Nanobody variants against an RNA methyltransferase

The starting design was a nanobody (VHH) modelled against a mostly helical surface of an RNA methyltransferase, whose sequence here may be a single domain.

Target: MAYDEGLAERLDSLLIQLPDISTKKMFGGLGYLLAGNMCVGIWKDALIIRVGPEMAEQLLTRPHVRPFDITGRPMKGWAMVMAEGLTEDEQLEAYVDLSVNFVSDLPAK

Starting nanobody: QVQLVESGGGLVQAEGSLRLSCLVSGDTSGHIYMGWYRQAPGKQREFVARINVLGVIQYADSVRGRFTISKDNSKKTLYLQMGSLQPEDTAVYYCRLGRYGGYWGQGTQVTVSS

Predicted complex (target, then binder):
Amino acid sequence: MAYDEGLAERLDSLLIQLPDISTKKMFGGLGYLLAGNMCVGIWKDALIIRVGPEMAEQLLTRPHVRPFDITGRPMKGWAMVMAEGLTEDEQLEAYVDLSVNFVSDLPAK
Amino acid sequence: QVQLVESGGGLVQAEGSLRLSCLVSGDTSGHIYMGWYRQAPGKQREFVARINVLGVIQYADSVRGRFTISKDNSKKTLYLQMGSLQPEDTAVYYCRLGRYGGYWGQGTQVTVSS
């Protein structure tokens, strides 16, 4: 039910400098929105990233990356990074950077 | 401090090839990507290609399929192999090491004649 608060602290540190960042609780997890668009999130101890369909397909071939399918079907353009792939701060930051780059090009909501 | 020194630019005819190099010196710990940008006269600097610490490569649509980014960690060098060059690829090409603030090189001129 709860999400990993340690991962939330790490994400807060990375995202606090971005304008128009906000948070929202979703399905027992935590979502971070950039200008109203869902960008990254936490479900249990996994990182949820929104990177677009082409990038998501590429990332799904990497270690510790899985489909984001907690609603029963994989969501195109999204991926889930397991905690084992987030051990180093540079890894976490690199995944977050991919999501911020993708979402920043979307119209604000 | 980090220094980035580009080389390999020059004058080349259309459909030709060039390989750009970016020598990186200093402490690069904590960077999350390395990449190439370019700026044509009177235009804003635009993204060309980058590779992050996860090994994920991204290209601008305008260069996809013609350019290849790579790095050699033992030589601390980032490369951009440019093929099928066209006059619209004419620009100053900049190397970048990305993190908070980031670092830029001084640029190397690429000129493609028709």
């Amino acid at each position: 039910m709860a999400y990993d608060e340690g991962l939330a602290e790490r994400l807060d540190s990375l995202l606090i400098q971005l304008p128009d960042i906000s948070t929202k609780k979703m399905f027992g997890g935590l979502g971070y929105l950039l200008a109203g668009n869902m960008c990254v999130g936490i479900w249990k101890d996994a990182l949820i990233i929104r990177v677009g369909p082409e990038m998501a397909e590429q990332l799904l071939t990497r270690p510790h990356v899985r489909p984001f399918d907690i609603t029963g079907r994989p969501m195109k353009g999204w991926a889930m990074v397991m905690a084992e792939g987030l051990t180093e701060d540079e890894q976490l930051e690199a995944y977050v950077d991919l999501s911020v780059n993708f979402v920043s090009d979307l119209p604000a909501k | 401090q980090v220094q980035l020194v580009e080389s390999g630019g020059g004058l080349v005819q259309a459909e030709g090839s060039l390989r750009l190099s970016c020598l990186v010196s200093g402490d690069t710990s904590g960077h999350i990507y390395m990449g190439w940008y370019r700026q044509a006269p009177g235009k804003q600097r635009e993204f060309v290609a980058r590779i992050n610490v996860l090994g994920v490569i991204q290209y601008a649509d305008s260069v996809r399929g013609r350019f290849t980014i790579s790095k050699d960690n033992s030589k601390k060098t980032l490369y951009l192999q440019m093929g099928s060059l066209q006059p619209e690829d004419t620009a100053v090409y900049y190397c970048r090491l990305g993190r908070y603030g980031g670092y830029w090189g001084q640029g190397t001129q690429v000129t493609v004649s028709s």

Residues are numbered sequentially along each chain, not by an antibody scheme. CDR2 made most of the initial contacts. Its L54 lay against target A94 and Y95, with a backbone hydrogen bond to target R62, in a loop. Binder V56 met target M55 and L98, binder Q58 met target M55, and binder V53 rested on target E90. Binder R50 formed a salt bridge with target D97, while I32 in CDR1 lay against target E93 and D97.

All structures and binding effects here were computed, not measured, and could be mistaken. Each variant was made by mutating the template, meaning the best nanobody up to that point, and was compared with it.

1. The first variant changed CDR1: G to S at position 30, I to P at 32 and Y to R at 33. G30 had grazed target E90, I32 had lain against target E93 and D97, and Y33 had brushed that same aspartate. Once these mutations were introduced, the predicted interaction weakened. The variant could not be placed reliably and was dropped. Proline may have distorted the loop, although it was not tested alone.

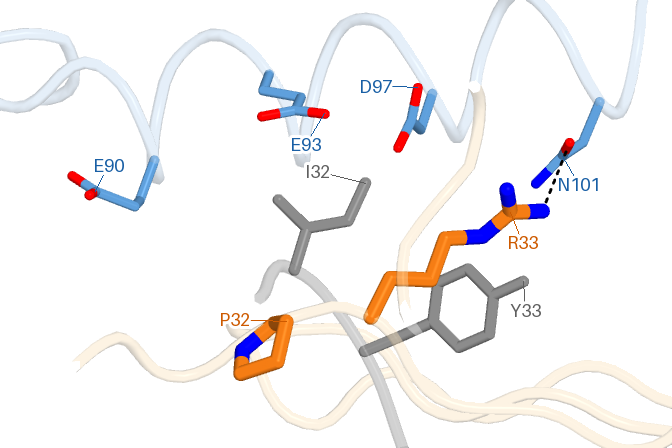
I to P at 32 and Y to R at 33 near target E90, E93 and D97, with old side chains gray, new ones orange and target residues blue. Here and below, any dashes link polar atoms that lie close in one sampled model; the text goes by what most predictions agree on, which may be fewer bonds.

2. The mutations were V to G at position 53 in CDR2 and Y to L at 100 in CDR3. V53 had rested on target E90, and Y100 had only skimmed target Q17. The binder bearing them was predicted to underperform the template. Its position on the target was uncertain. Glycine removes a side chain and loosens the backbone, either of which could have contributed.

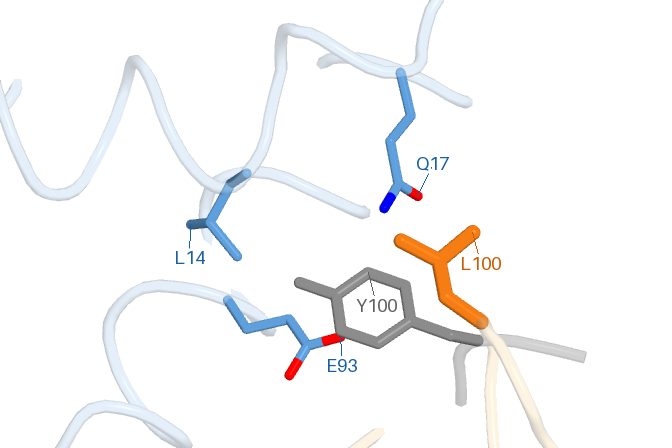
Y to L at 100, with target L14, Q17 and E93.

3. This variant combined L to I at position 54, R to N at 99 and Y to V at 100. L54 had engaged target R62, A94 and Y95, while the two CDR3 residues had made marginal contact with target E93 and Q17. According to the structural model, binding decreased. No dependable arrangement emerged. Isoleucine branches closer to the backbone than leucine and may have fitted less well, but the CDR3 mutations could also have been responsible.

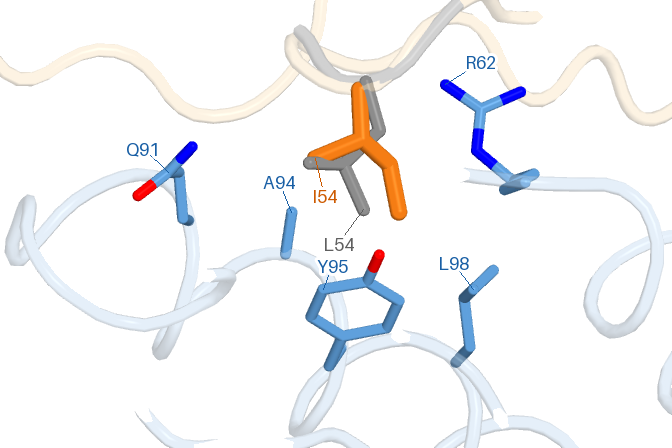
L to I at 54, with target R62, A94 and Y95.

4. CDR2 received V to I at position 56 and Q to R at 58. Both original residues had touched target M55, and V56 had also reached target L98. Predicted binding with this pair worsened. The model settled on no clear complex, so the template stayed. A long, positively charged arginine might have been awkward beside the methionine, though this variant could not separate the two mutations.

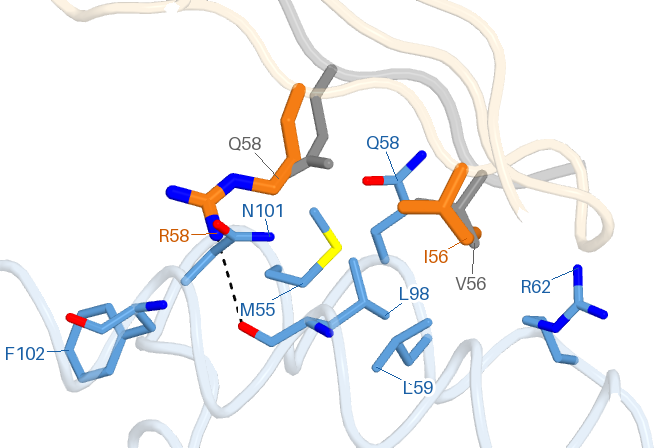
V to I at 56 and Q to R at 58, with target M55, L59, L98 and N101.

5. Next came Y to W at position 33, which had brushed target D97, and L to H at 54, which had covered target A94 and Y95. Set against the target, the variant showed a loss in predicted affinity. It had no trustworthy placement. Tryptophan could have crowded the aspartate, or histidine could have been too polar for the patch that leucine had occupied.

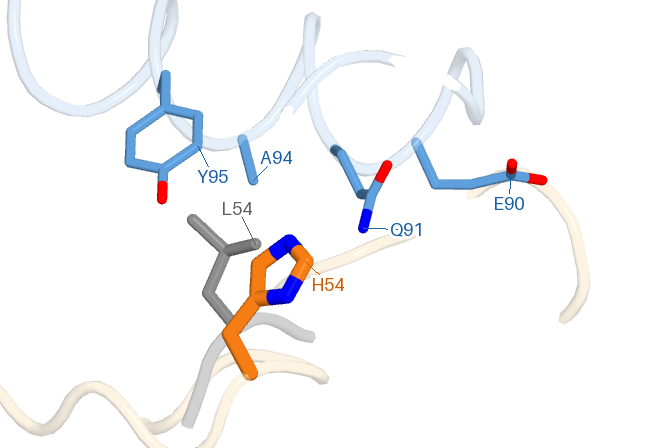
L to H at 54, laid onto the earlier design's pose, with target Q91, A94 and Y95.

6. CDR3 received R to Q at position 99 and Y to R at 100. The old residues had only grazed target E93 and Q17, respectively. Once the pair was introduced, the modelled interaction strengthened, and this became the template. Q99 touched target D97 lightly and R100 found no lasting partner, so their contacts did not explain the gain.

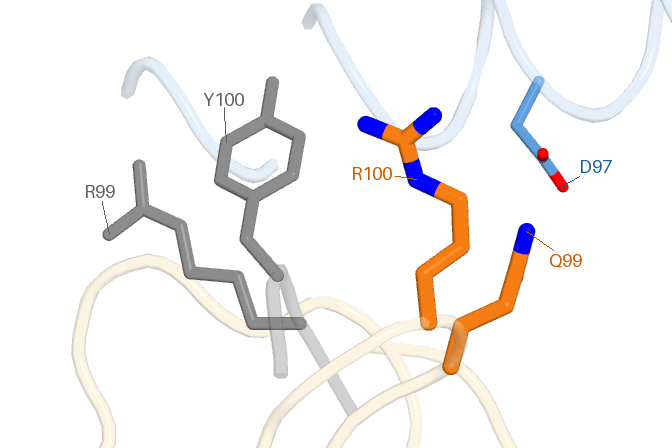
R to Q at 99 and Y to R at 100 near target D97, with the old binder laid onto the new pose.

7. The mutations were G to R at position 30, R to Y at 50 and L to T at 54. In this template, G30 had a backbone hydrogen bond to target E90, R50 merely brushed target N101, and L54 retained its original partners. The binder bearing all three was predicted to fall far below the template. It could not be positioned with confidence. Losing glycine's flexibility or leucine's nonpolar reach were both plausible causes.

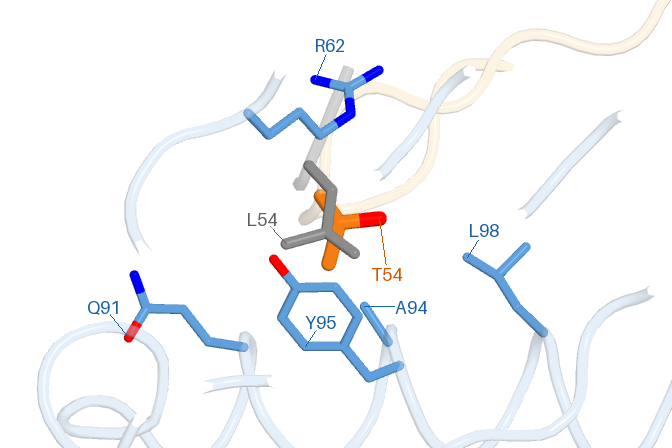
L to T at 54, laid onto the earlier design's pose, with target R62, A94 and Y95.

8. This variant paired S to H at position 29 with L to Y at 54. S29 in CDR1 had skimmed target E90, and L54 had sat against target A94 and Y95. According to the model, binding decreased sharply. No convincing complex formed. Tyrosine's length or hydroxyl group may have been hard to accommodate, but the histidine was not ruled out.

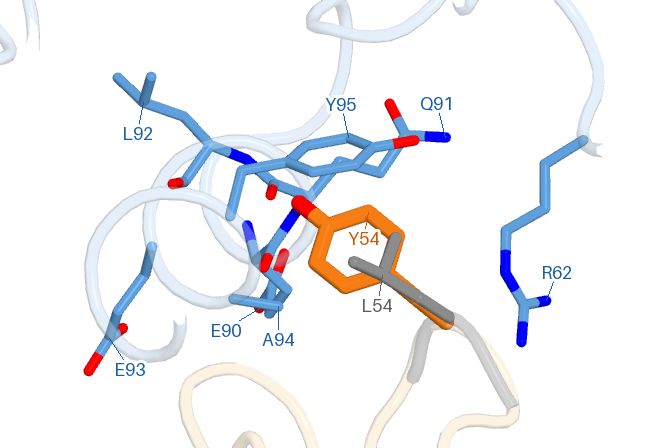
L to Y at 54, laid onto the earlier design's pose, with target R62, Q91, A94 and Y95.

9. The changes were H to Y at position 31, which had lightly touched target E90, and V to L at 56, which had met target M55 and L98. Computed binding with these mutations worsened greatly. The placement was unreliable, and the template was kept. Leucine preserves the nonpolar character but moves the branch outward, so any fault at 56 was probably one of shape.

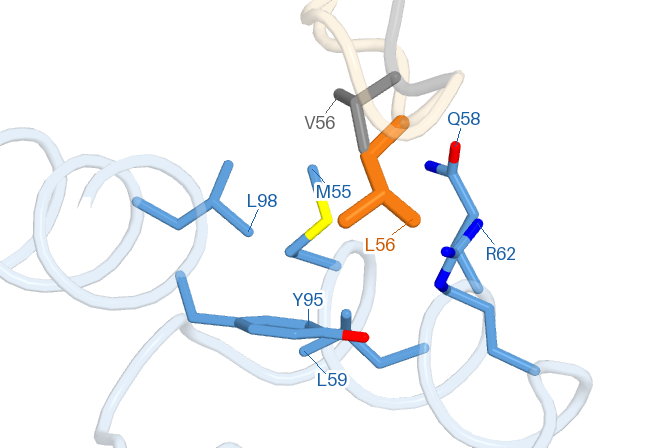
V to L at 56, with target M55, L59 and L98.

10. The only mutation was Y to N at position 33, where the template's tyrosine lay against target D97 and hydrogen bonded to it. The variant showed a gain in predicted affinity and was carried forward. N33 kept the hydrogen bond with much less bulk. Binder Q58 gained contact with target M55 and L98, and binder Q99 bonded to target N101, suggesting that the shorter side chain let the surfaces settle closer.

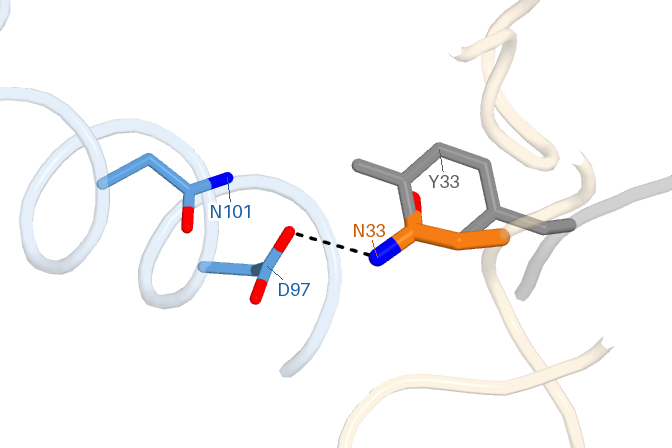
Y to N at 33, with target D97 and N101.

11. This variant combined I to V at position 32 with V to I at 56. I32 had touched target E90, E93, A94 and D97, and V56 had touched target M55, L59 and L98. Once both were introduced, the predicted interaction strengthened, and both entered the template. V32 kept target E90 and E93, while I56 added target R62 to its partners. The extra carbon at 56 may have filled space, though the credit belonged to the pair. The result also cast suspicion on the arginine in variant 4.

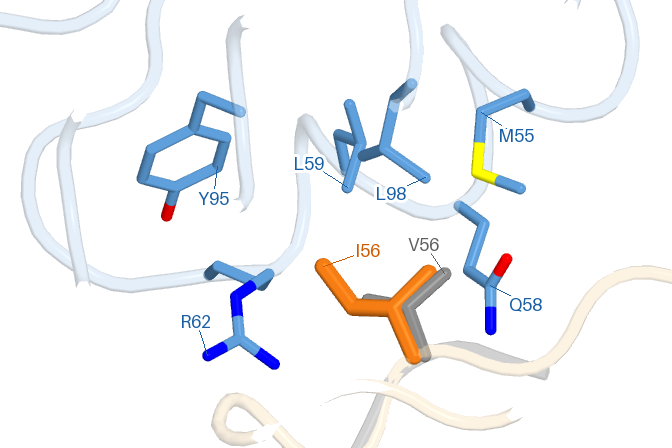
V to I at 56, with target M55, L59, R62 and L98.

12. Three positions reverted: V to I at 32, Q to R at 99 and R to Y at 100. V32 had met target E90 and E93, and Q99 had lain against target D97 and bonded to target N101. R100 by now formed salt bridges with target E93 and D97, touched target L14 and hydrogen bonded to its backbone. The resulting binder was predicted to underperform the template. I32 met target E93, A94 and D97, and R99 bridged to that aspartate while keeping the bond to N101. However, Y100 only grazed target V100, and binder Q58 lost its bond to target N101. One new salt bridge apparently did not replace the R100 network.

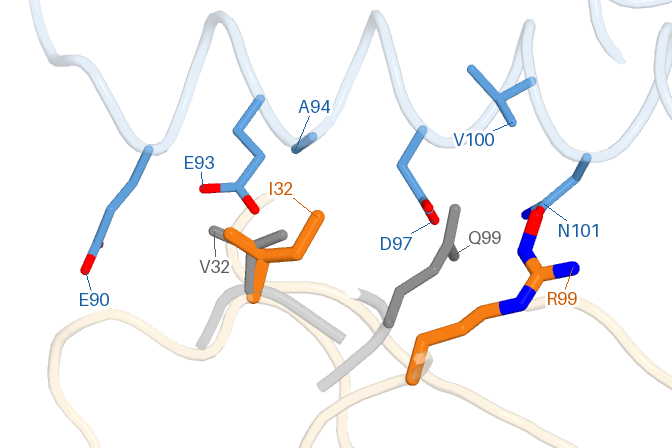
V to I at 32 and Q to R at 99, with target E93, A94, D97 and N101.

13. The mutations were N to Y at position 33, I to Y at 57 and R to L at 100. N33 had bonded to target D97, I57 had brushed the target's M55 and Q58, and R100 had linked target L14, E93 and D97. According to the model, binding fell steeply. The variant had no secure placement. Undoing the gain of variant 10 and removing the charge at 100 probably both mattered.

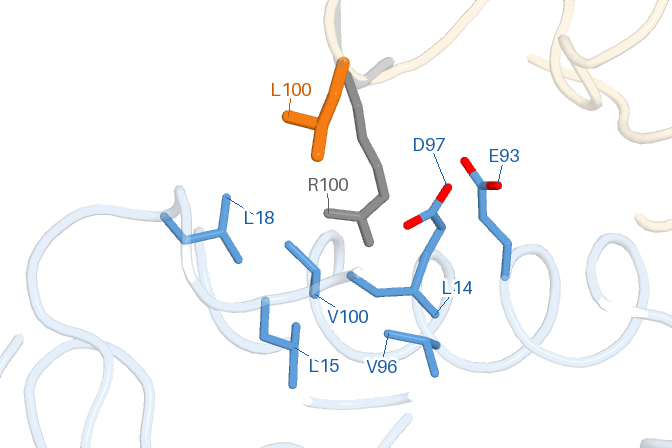
R to L at 100, laid onto the earlier design's pose, with target L14, E93 and D97.

14. CDR2 received N to D at position 52, I to L at 56 and Q to N at 58. N52 had skimmed target A94 and L98, and I56 had contacted target M55, L59, R62 and L98. Binder Q58 had met target M55 and L98 and bonded to target N101. Predicted binding with these mutations worsened markedly. The complex was poorly defined. Aspartate added negative charge near an acidic helix, asparagine shortened the reach at 58, and leucine at 56 again accompanied a loss, but none was isolated.

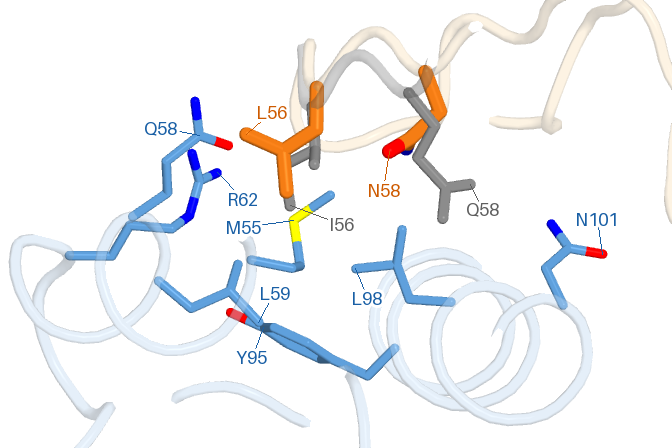
I to L at 56 and Q to N at 58, with target M55, L59, L98 and N101.

15. The only mutation was N to L at position 33, where asparagine had hydrogen bonded to target D97. The variant showed a large loss in predicted affinity. L33 scarcely reached the aspartate, and binder Q58 lost its bond to target N101. Leucine is close to asparagine in size but cannot donate a side-chain hydrogen bond, so compactness alone was evidently not enough.

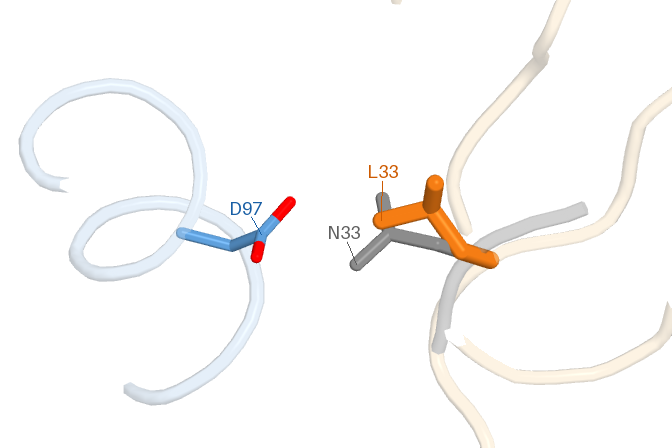
N to L at 33, with target D97.

16. The only mutation was R to V at position 100, where arginine had engaged target L14 and bridged to target E93 and D97. Once valine was introduced, the modelled interaction weakened greatly. It held no persistent contact, and binder Q99 no longer lay against target D97. The site seemed to need arginine's reach and positive charge, consistent with the losses in variants 12 and 13.

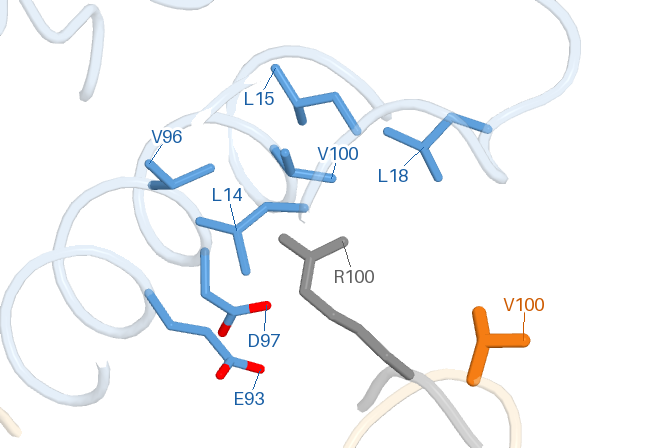
R to V at 100, with target L14, E93 and D97.

17. CDR2 received V to I at position 53, L to F at 54 and Q to E at 58. V53 had rested on target E90, and L54 had engaged target R62, A94 and Y95. Binder Q58 had met target M55, L98 and N101. The binder bearing these mutations was predicted to outperform the template and replaced it. I53 added target A94, while F54 lay against target R62, Q91, A94 and Y95 without the earlier backbone bond. E58 kept target M55 and the bond to N101 but not L98, and binder I56 lost target R62. Broader nonpolar coverage may have outweighed those losses, although the three mutations were not separated.

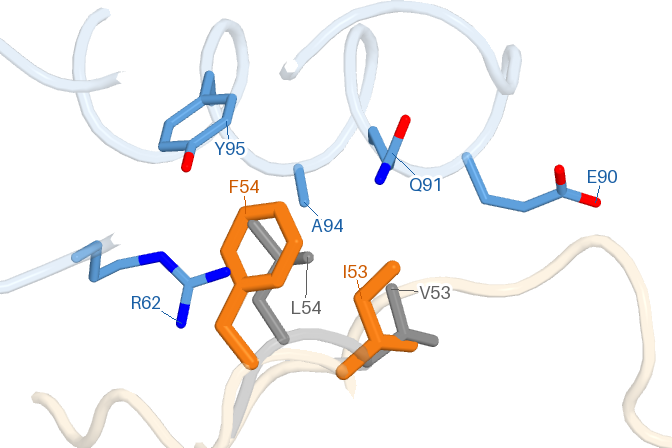
L to F at 54 and V to I at 53, with target R62, E90, Q91, A94 and Y95.

18. The mutations were R to L at position 50, I to Y at 53 and Q to H at 99. R50 had brushed target N101, I53 had met target E90 and A94, and Q99 had engaged target D97 and N101. According to the model, binding decreased sharply. L50 grazed target L98, Y53 traded target A94 for Q91, and H99 only skimmed target E93 and D97. Binder Y37 and R96 found target N101 and D97, respectively, but binder I56 lost target L98, E58 lost its bond to target N101, and R100 lost its bond to the target L14 backbone. Such scattered changes suggested that the whole binder had shifted.

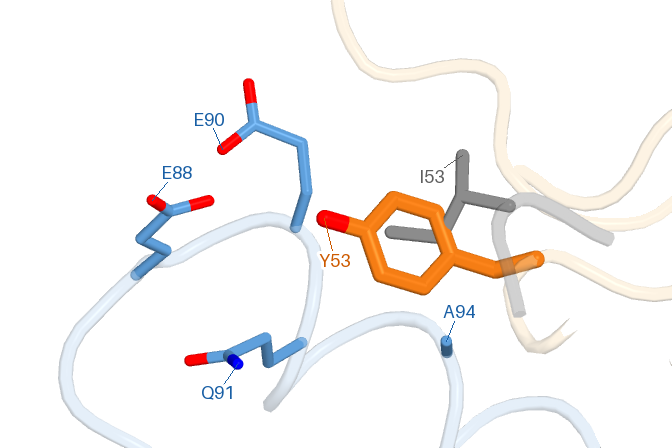
I to Y at 53, with target E90, Q91 and A94.

Variant 17 was the best design overall, with a confidently modelled interface and predicted binding far better than at the start. It carried the mutations of variants 6, 10, 11 and 17.

Final nanobody: QVQLVESGGGLVQAEGSLRLSCLVSGDTSGHVNMGWYRQAPGKQREFVARINIFGIIEYADSVRGRFTISKDNSKKTLYLQMGSLQPEDTAVYYCRLGQRGGYWGQGTQVTVSS

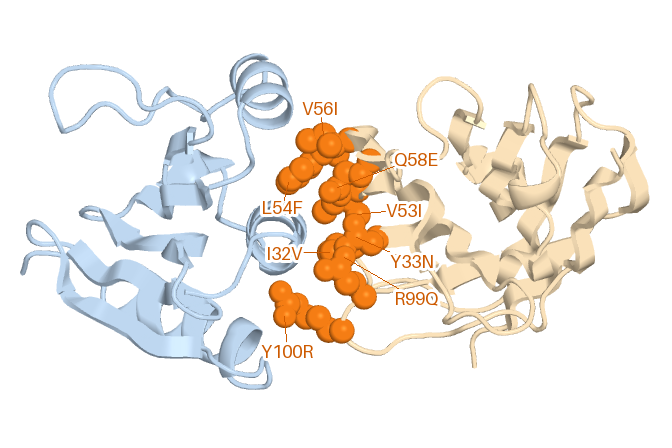
The final complex, with the target pale blue, the binder pale orange and side chains that differ from the start as orange spheres.

The predictions favored hydrogen bond donors and positive charge facing the target's acidic helix. The firmest evidence, from single mutations, was for a compact polar residue at binder 33, where asparagine bonded to target D97, and for arginine at binder 100, which reached target E93, D97 and the L14 backbone. Binder Q99 and E58 added hydrogen bonds to target N101.

Beside that network, the predictions favored closely fitted nonpolar side chains, though these were only tested in combination. On the binder, that meant valine at 32 and isoleucine at 53 against target E90 and A94, phenylalanine at 54 against target R62, Q91, A94 and Y95, and isoleucine at 56 against target M55, L59 and L98.

The clearest things to avoid were leucine or a return to tyrosine at binder 33, and replacing R100 with a short nonpolar residue. Leucine at 56, glycine or tyrosine at 53, and isoleucine, histidine, threonine or tyrosine at 54 appeared only in variants predicted to bind less well, always alongside other mutations, so they warranted caution rather than exclusion.